Client: Which surface of the target does this minibinder cover? The target is an archaeal phospholipid/glycerol acyltransferase domain-containing protein.

Target sequence: MWLFELVYFFYFFLRLRLEVSLYSKEDYRNLVTYRARKLAKRYNMKIYLYGKPQPGFLAANHTSYLDPIVVQAIKTGGAVSKIEVKDYLLFGPIADKVGMLWVKRENSKSRTDVIQQLNQWDAVNNPLWIFPEGTTSTYGNLAPFKMGVFKAAENTGHMIQPLVFCYDNPLVDWGRTGKEKDLFSSIIDFYKDNIRTNVYCFWMEPMKVEPGQAKIVADKLHKKMLIYIKHFERPRNE

Starting binder: DDLSGFSDQERAAVLILDMLRTGRVVTVVLDDSDPYRPVYRHRPLELDGDGPAVVVHEEYVVHDGEELPFVEIDFELV

Consultant: It covers adjoining patches. The binder's first helix lies across the target's Y200, F202, Y228, H231 and F232. Its fourth strand pairs with the target strand at I47 and L49, while the preceding loop meets the target helix bearing Y34, R37, K38 and K41. All structures and effects on binding here come from calculation, not experiment.

Client: What happens to a candidate with the binder mutations R21E and P69Y?

Consultant: Predicted binding is reduced, so the starting design remains the incumbent. In the helix, E21 replaces a potential repulsion from the target's R234 with a salt bridge, but gives up the hydrogen bond to the target's H231 backbone. In the loop, Y69 keeps its backbone bond to the target's I47 and trades contact with A40 for M45. Either mutation could be responsible.

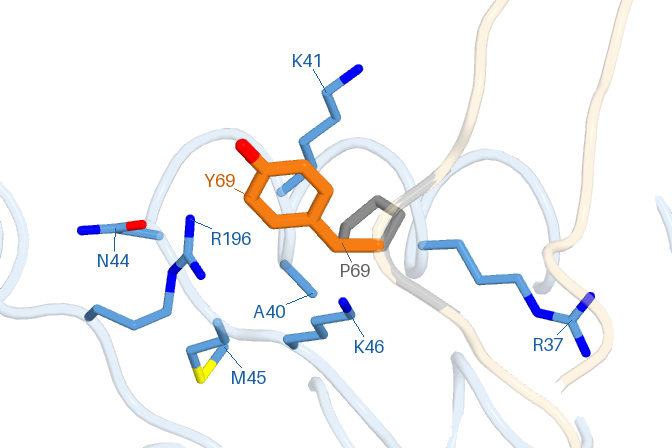
P69Y, with the old side chain in gray, the new one in orange, and target residues including A40, K41, M45 and K46 in blue. In every panel, a dashed line is a polar contact in that particular model; the text counts only contacts that most of the models share.

Client: How about E10Q with A13V, both in the first helix?

Consultant: Predicted affinity rises, and this candidate becomes the incumbent. E10 forms a salt bridge with the target's K224; neutral Q10 hydrogen-bonds to both K224 and E205 and also touches M204. V13 keeps alanine's contacts with the target's F202 and Y228 and adds Y50. Removing a negative charge beside E205 and filling space among aromatic rings are both plausible benefits, but neither is tested alone.

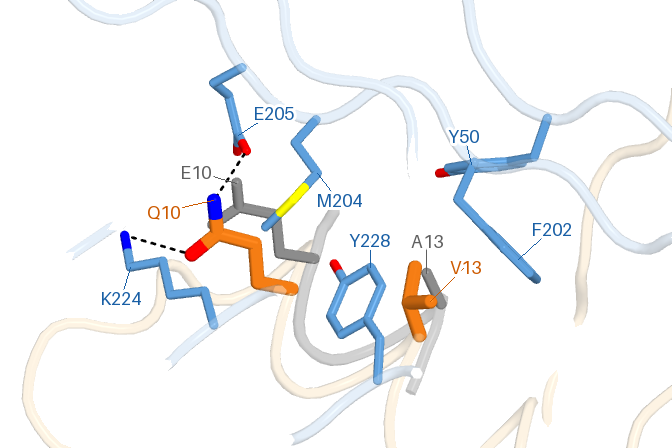
E10Q and A13V with the target's Y50, F202, M204, E205, K224 and Y228.

Client: And L20V together with R43Q?

Consultant: The calculation strongly disfavors the pair. The helix residue V20 still touches the target's Y200 and F232, as leucine does. On the binder's second strand, Q43 removes a positive charge near the target's K46 and makes no lasting contact. The binder's Q10 also loses its hydrogen bond to the target's E205, but these changes do not clearly explain so large a drop.

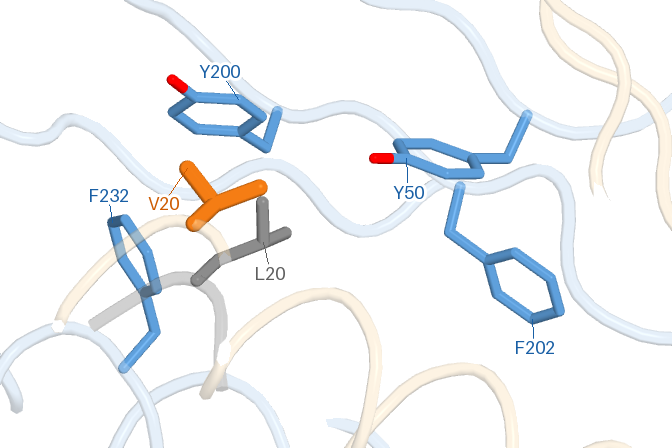
L20V with the target's Y50, Y200, F202 and F232.

Client: What does L20V do alone?

Consultant: Predicted affinity again falls sharply, so R43Q is not needed for a large loss. This time V20 loses hold of the target's Y200 and F232. Valine is shorter than leucine and less comfortable in a helix, so a poorer fit against those rings is a reasonable inference for both candidates.

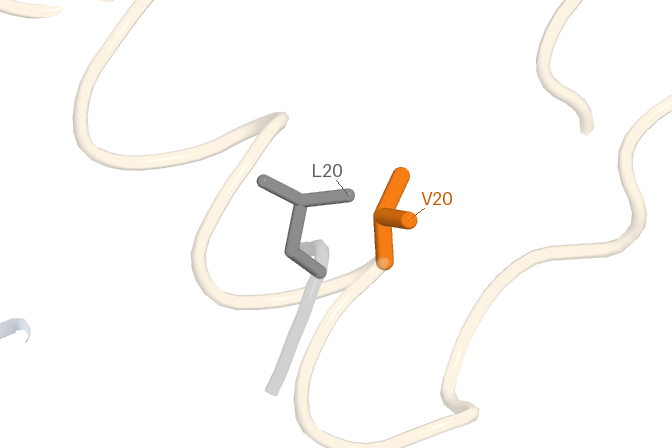
L20V, with the old binder laid onto the new pose and no target residue near enough to draw.

Client: What about H63L and I73V?

Consultant: Predicted binding is reduced. The loop residue H63 rests against the target's Y34, a contact leucine does not maintain. On the fourth strand, I73 touches the target's Y48, L49 and Y50 and makes a backbone hydrogen bond to L49, whereas V73 retains only Y50. Looser strand pairing may matter, though the blame cannot be divided.

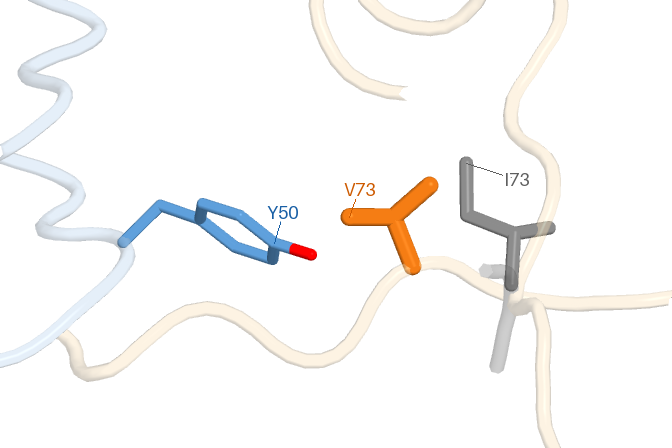
I73V beside the target's Y50, with the old binder laid onto the new pose.

Client: How does V14Q fare?

Consultant: It is heavily disfavored by the calculation. In the incumbent, V14 sits on the helix face against the target's Y228 and H231. The variant cannot be placed reliably, so its contacts are unknown. A longer, polar side chain probably fits badly where a compact hydrophobic one meets those rings.

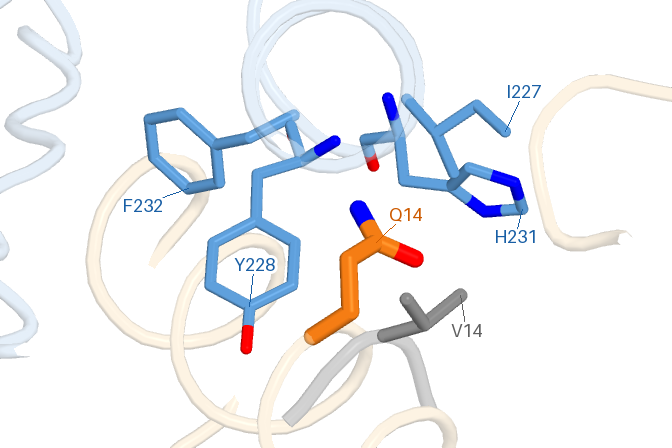
V14Q laid onto the earlier design's pose, with the target's I227, Y228, H231 and F232.

Client: And Q10T, in the same helix?

Consultant: Predicted affinity falls steeply. Threonine keeps only the contact with the target's Y228, losing glutamine's hydrogen bonds to E205 and K224 and its contact with M204. Glutamate and glutamine both reach E205 and K224, which suggests that this position needs length as well as polarity.

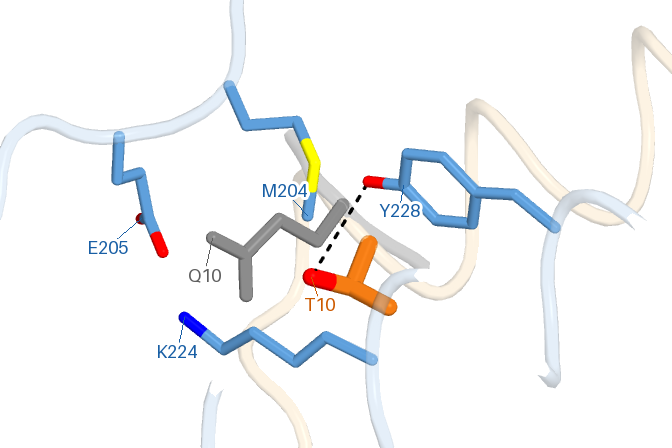
Q10T with the target's M204, E205, K224 and Y228.

Client: What if the candidate carries I73K?

Consultant: Predicted binding is greatly reduced. Isoleucine lies along the target's Y48, L49 and Y50, but with lysine the calculation finds no trustworthy arrangement of the complex. A flexible, charged side chain likely makes a poor substitute for hydrophobic contact along the paired strands.

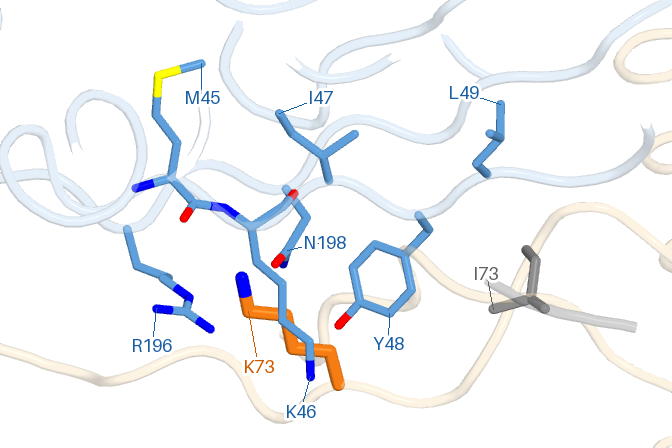
I73K laid onto the earlier design's pose, with target residues including K46, I47, Y48, L49 and R196.

Client: What about D1Q and S4T, at the binder's N-terminus?

Consultant: Together they are strongly disfavored by the calculation. In the incumbent, D1 hydrogen-bonds to the target's H231, and S4 only grazes the target's K223. The variant's placement is too uncertain to describe. Losing the aspartate's bond may contribute, but such sparse contacts hardly explain the size of the effect, and neither mutation is isolated.

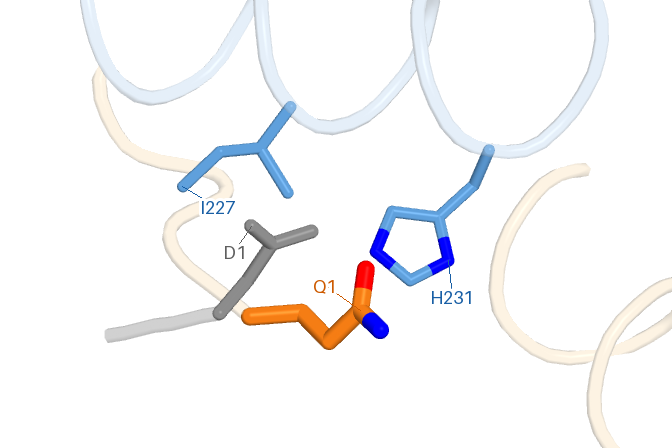
D1Q laid onto the earlier design's pose, with the target's I227 and H231.

Client: And F75Y, on the fourth strand?

Consultant: Predicted binding is greatly improved, making this the new incumbent. F75 touches the target's Y50 and F202, while Y75 keeps only Y50. The gains lie elsewhere: the binder's I73 adds a backbone hydrogen bond to the target's G51, and the binder's I16 reaches Y50. The binder's D2 lets go of the target's K223. The added hydroxyl may encourage a position that extends the strand pairing, although it shows no hydrogen bond to the target itself.

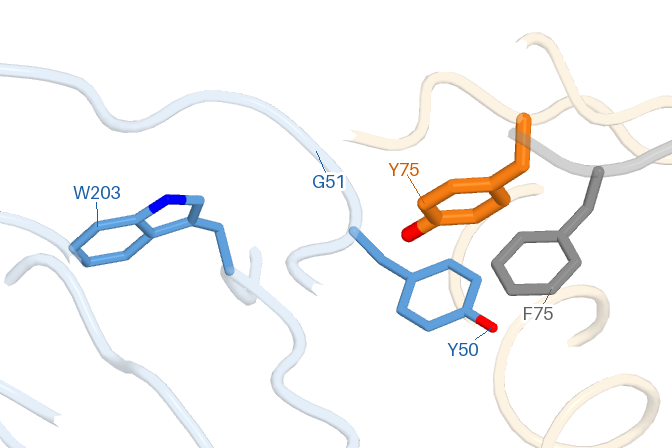
F75Y with the target's Y50, G51 and W203, the old binder laid onto the new pose.

Client: How does L68K compare with that incumbent?

Consultant: Predicted affinity falls a long way. The loop residue L68 nestles against the target's Y34, R37 and K38; lysine leaves them and merely brushes K46. The binder's neighboring P69 also loses contact with the target's A40 and K46. Leucine presumably suits the ring and the hydrocarbon stems of those basic side chains, while lysine brings another positive charge to an already positive patch.

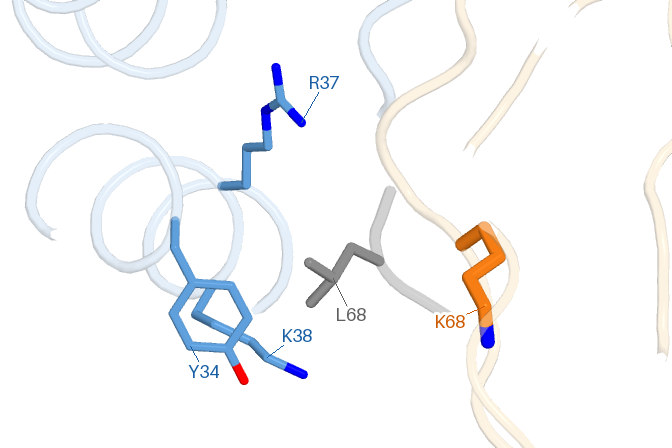
L68K with the target's Y34, R37 and K38.

Client: What do E66D and F70Y do together?

Consultant: Predicted binding is essentially unchanged, so the incumbent stays. In the loop, the shorter D66 gives up glutamate's salt bridges to the target's K38 and K41. On the strand, Y70 keeps phenylalanine's contacts with the target's R37, I47, L49 and I74, losing A73. The salt bridges appear dispensable, unless one mutation offsets the other.

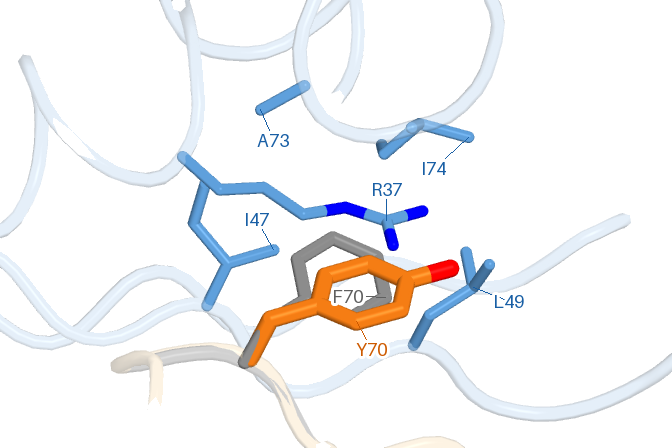
F70Y with the target's R37, I47, L49, A73 and I74.

Client: What about L17A with L20G?

Consultant: Predicted binding is severely reduced. L17 spans the target's F202, Y228, H231 and F232; alanine keeps F202 and F232 and picks up Y50, but loses the others. G20 has no side chain to meet the target's Y200 and F232, and the binder's V14, I16 and R21 shed contacts too. Removing this much hydrophobic bulk probably hollows out the helix interface, and glycine may also weaken the helix.

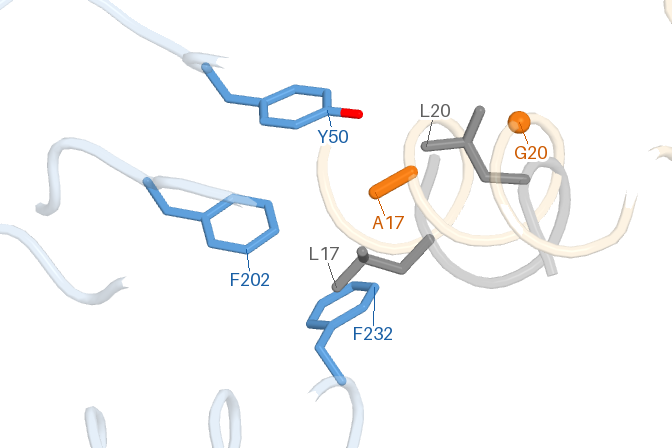
L17A and L20G with the target's Y50, F202 and F232, the old binder laid onto the new pose.

Client: And Y60M, on the third strand?

Consultant: Predicted affinity holds about level. Tyrosine and methionine each make only glancing contact with the target's K46, so there seems little to gain or lose in the swap.

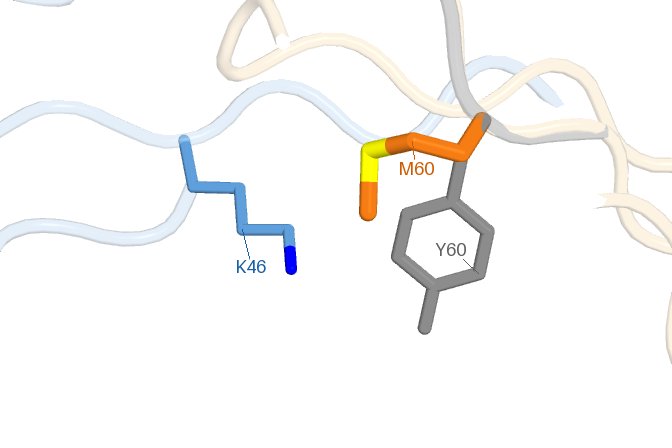
Y60M beside the target's K46.

Client: What does L3S do?

Consultant: The calculation neither favors nor disfavors it appreciably. In the N-terminal loop, leucine just skims the target's I227, and serine makes no persistent contact. That hydrophobic touch apparently contributes little.

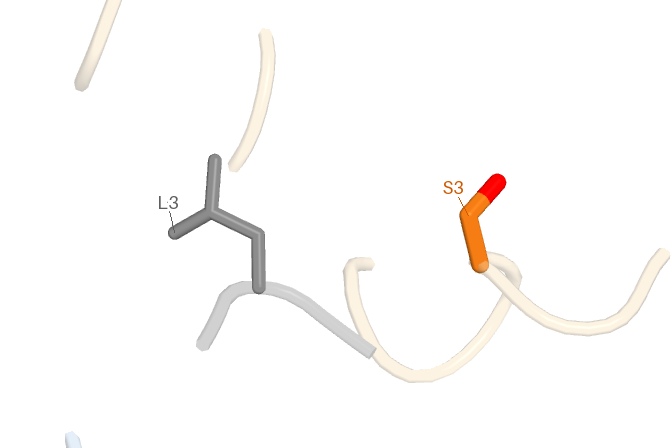
L3S, with the old binder laid onto the new pose and no target residue within drawing range.

Client: How about F70I?

Consultant: Predicted binding stays about the same. Isoleucine retains the target's R37, I47 and L49, but no longer reaches A73 and I74. Together with the tyrosine variant, this suggests that the position needs to cover the nearer residues and can do so without a ring.

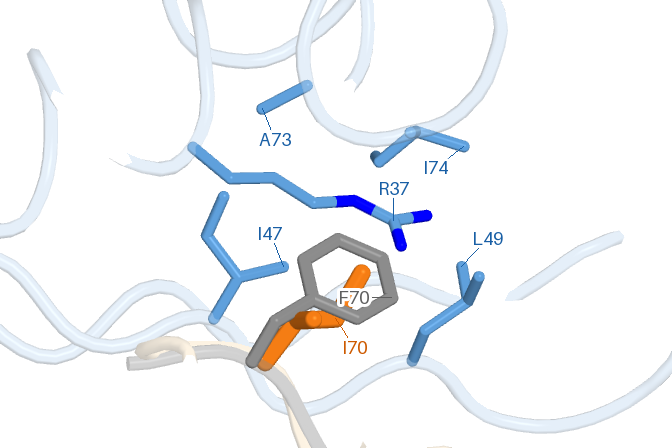
F70I with the target's R37, I47, L49, A73 and I74.

Client: And I73L?

Consultant: Predicted affinity is virtually unchanged. Leucine preserves the contacts with the target's Y48 and Y50 and the backbone bonds to L49 and G51, and it also leans against L49. Unlike valine or lysine, it matches isoleucine in both size and hydrophobicity, which probably explains the tolerance.

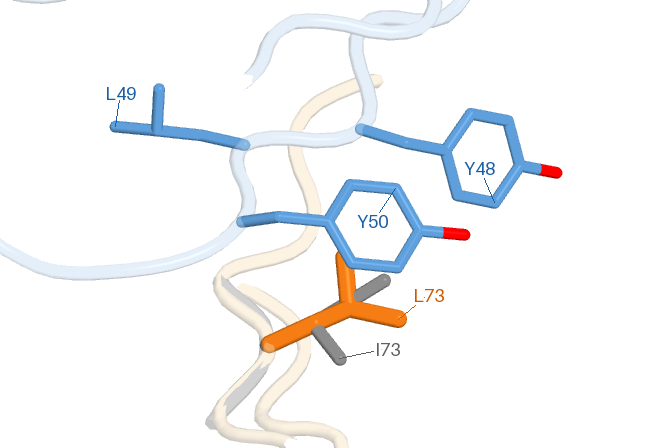
I73L with the target's Y48, L49 and Y50.

Client: Which design is best overall, and what does this target want from a binder?

Consultant: The best carries E10Q, A13V and F75Y. Its predicted binding is greatly improved over the start, and its interface is modelled with confidence.

Final binder: DDLSGFSDQQRAVVLILDMLRTGRVVTVVLDDSDPYRPVYRHRPLELDGDGPAVVVHEEYVVHDGEELPFVEIDYELV

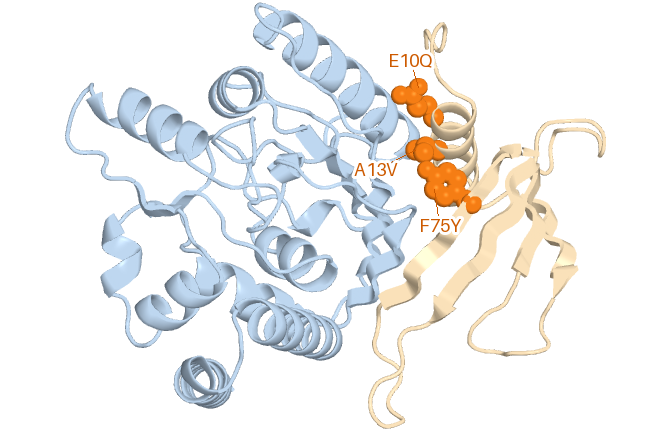
The whole final complex, with the target in pale blue, the binder in pale orange, and side chains that differ from the start as orange spheres.

Consultant: The predictions favor a hydrophobic helix face against the target's Y200, F202, Y228, H231 and F232, with compact valine at binder position 14 and full-length leucines at 17 and 20. They also favor V13 together with Q10, a long polar side chain that reaches the target's E205 and K224.

Along the target strand from I47 to G51, they favor continuous backbone pairing, with isoleucine or leucine at binder position 73 and tyrosine at 75. Position 70 accepts a ring or isoleucine, while the loop is best served by leucine at 68 against the target's Y34, R37 and K38. Binder positions 3 and 60, and probably 66, leave more freedom.

The changes to avoid, by these calculations, are shortening the binder's side chains at 10 or 20, putting glutamine at 14, and putting lysine at 68 or 73. Trimming L17 and altering D1, S4, R21, H63 or P69 also call for caution, though that evidence comes only from paired mutations.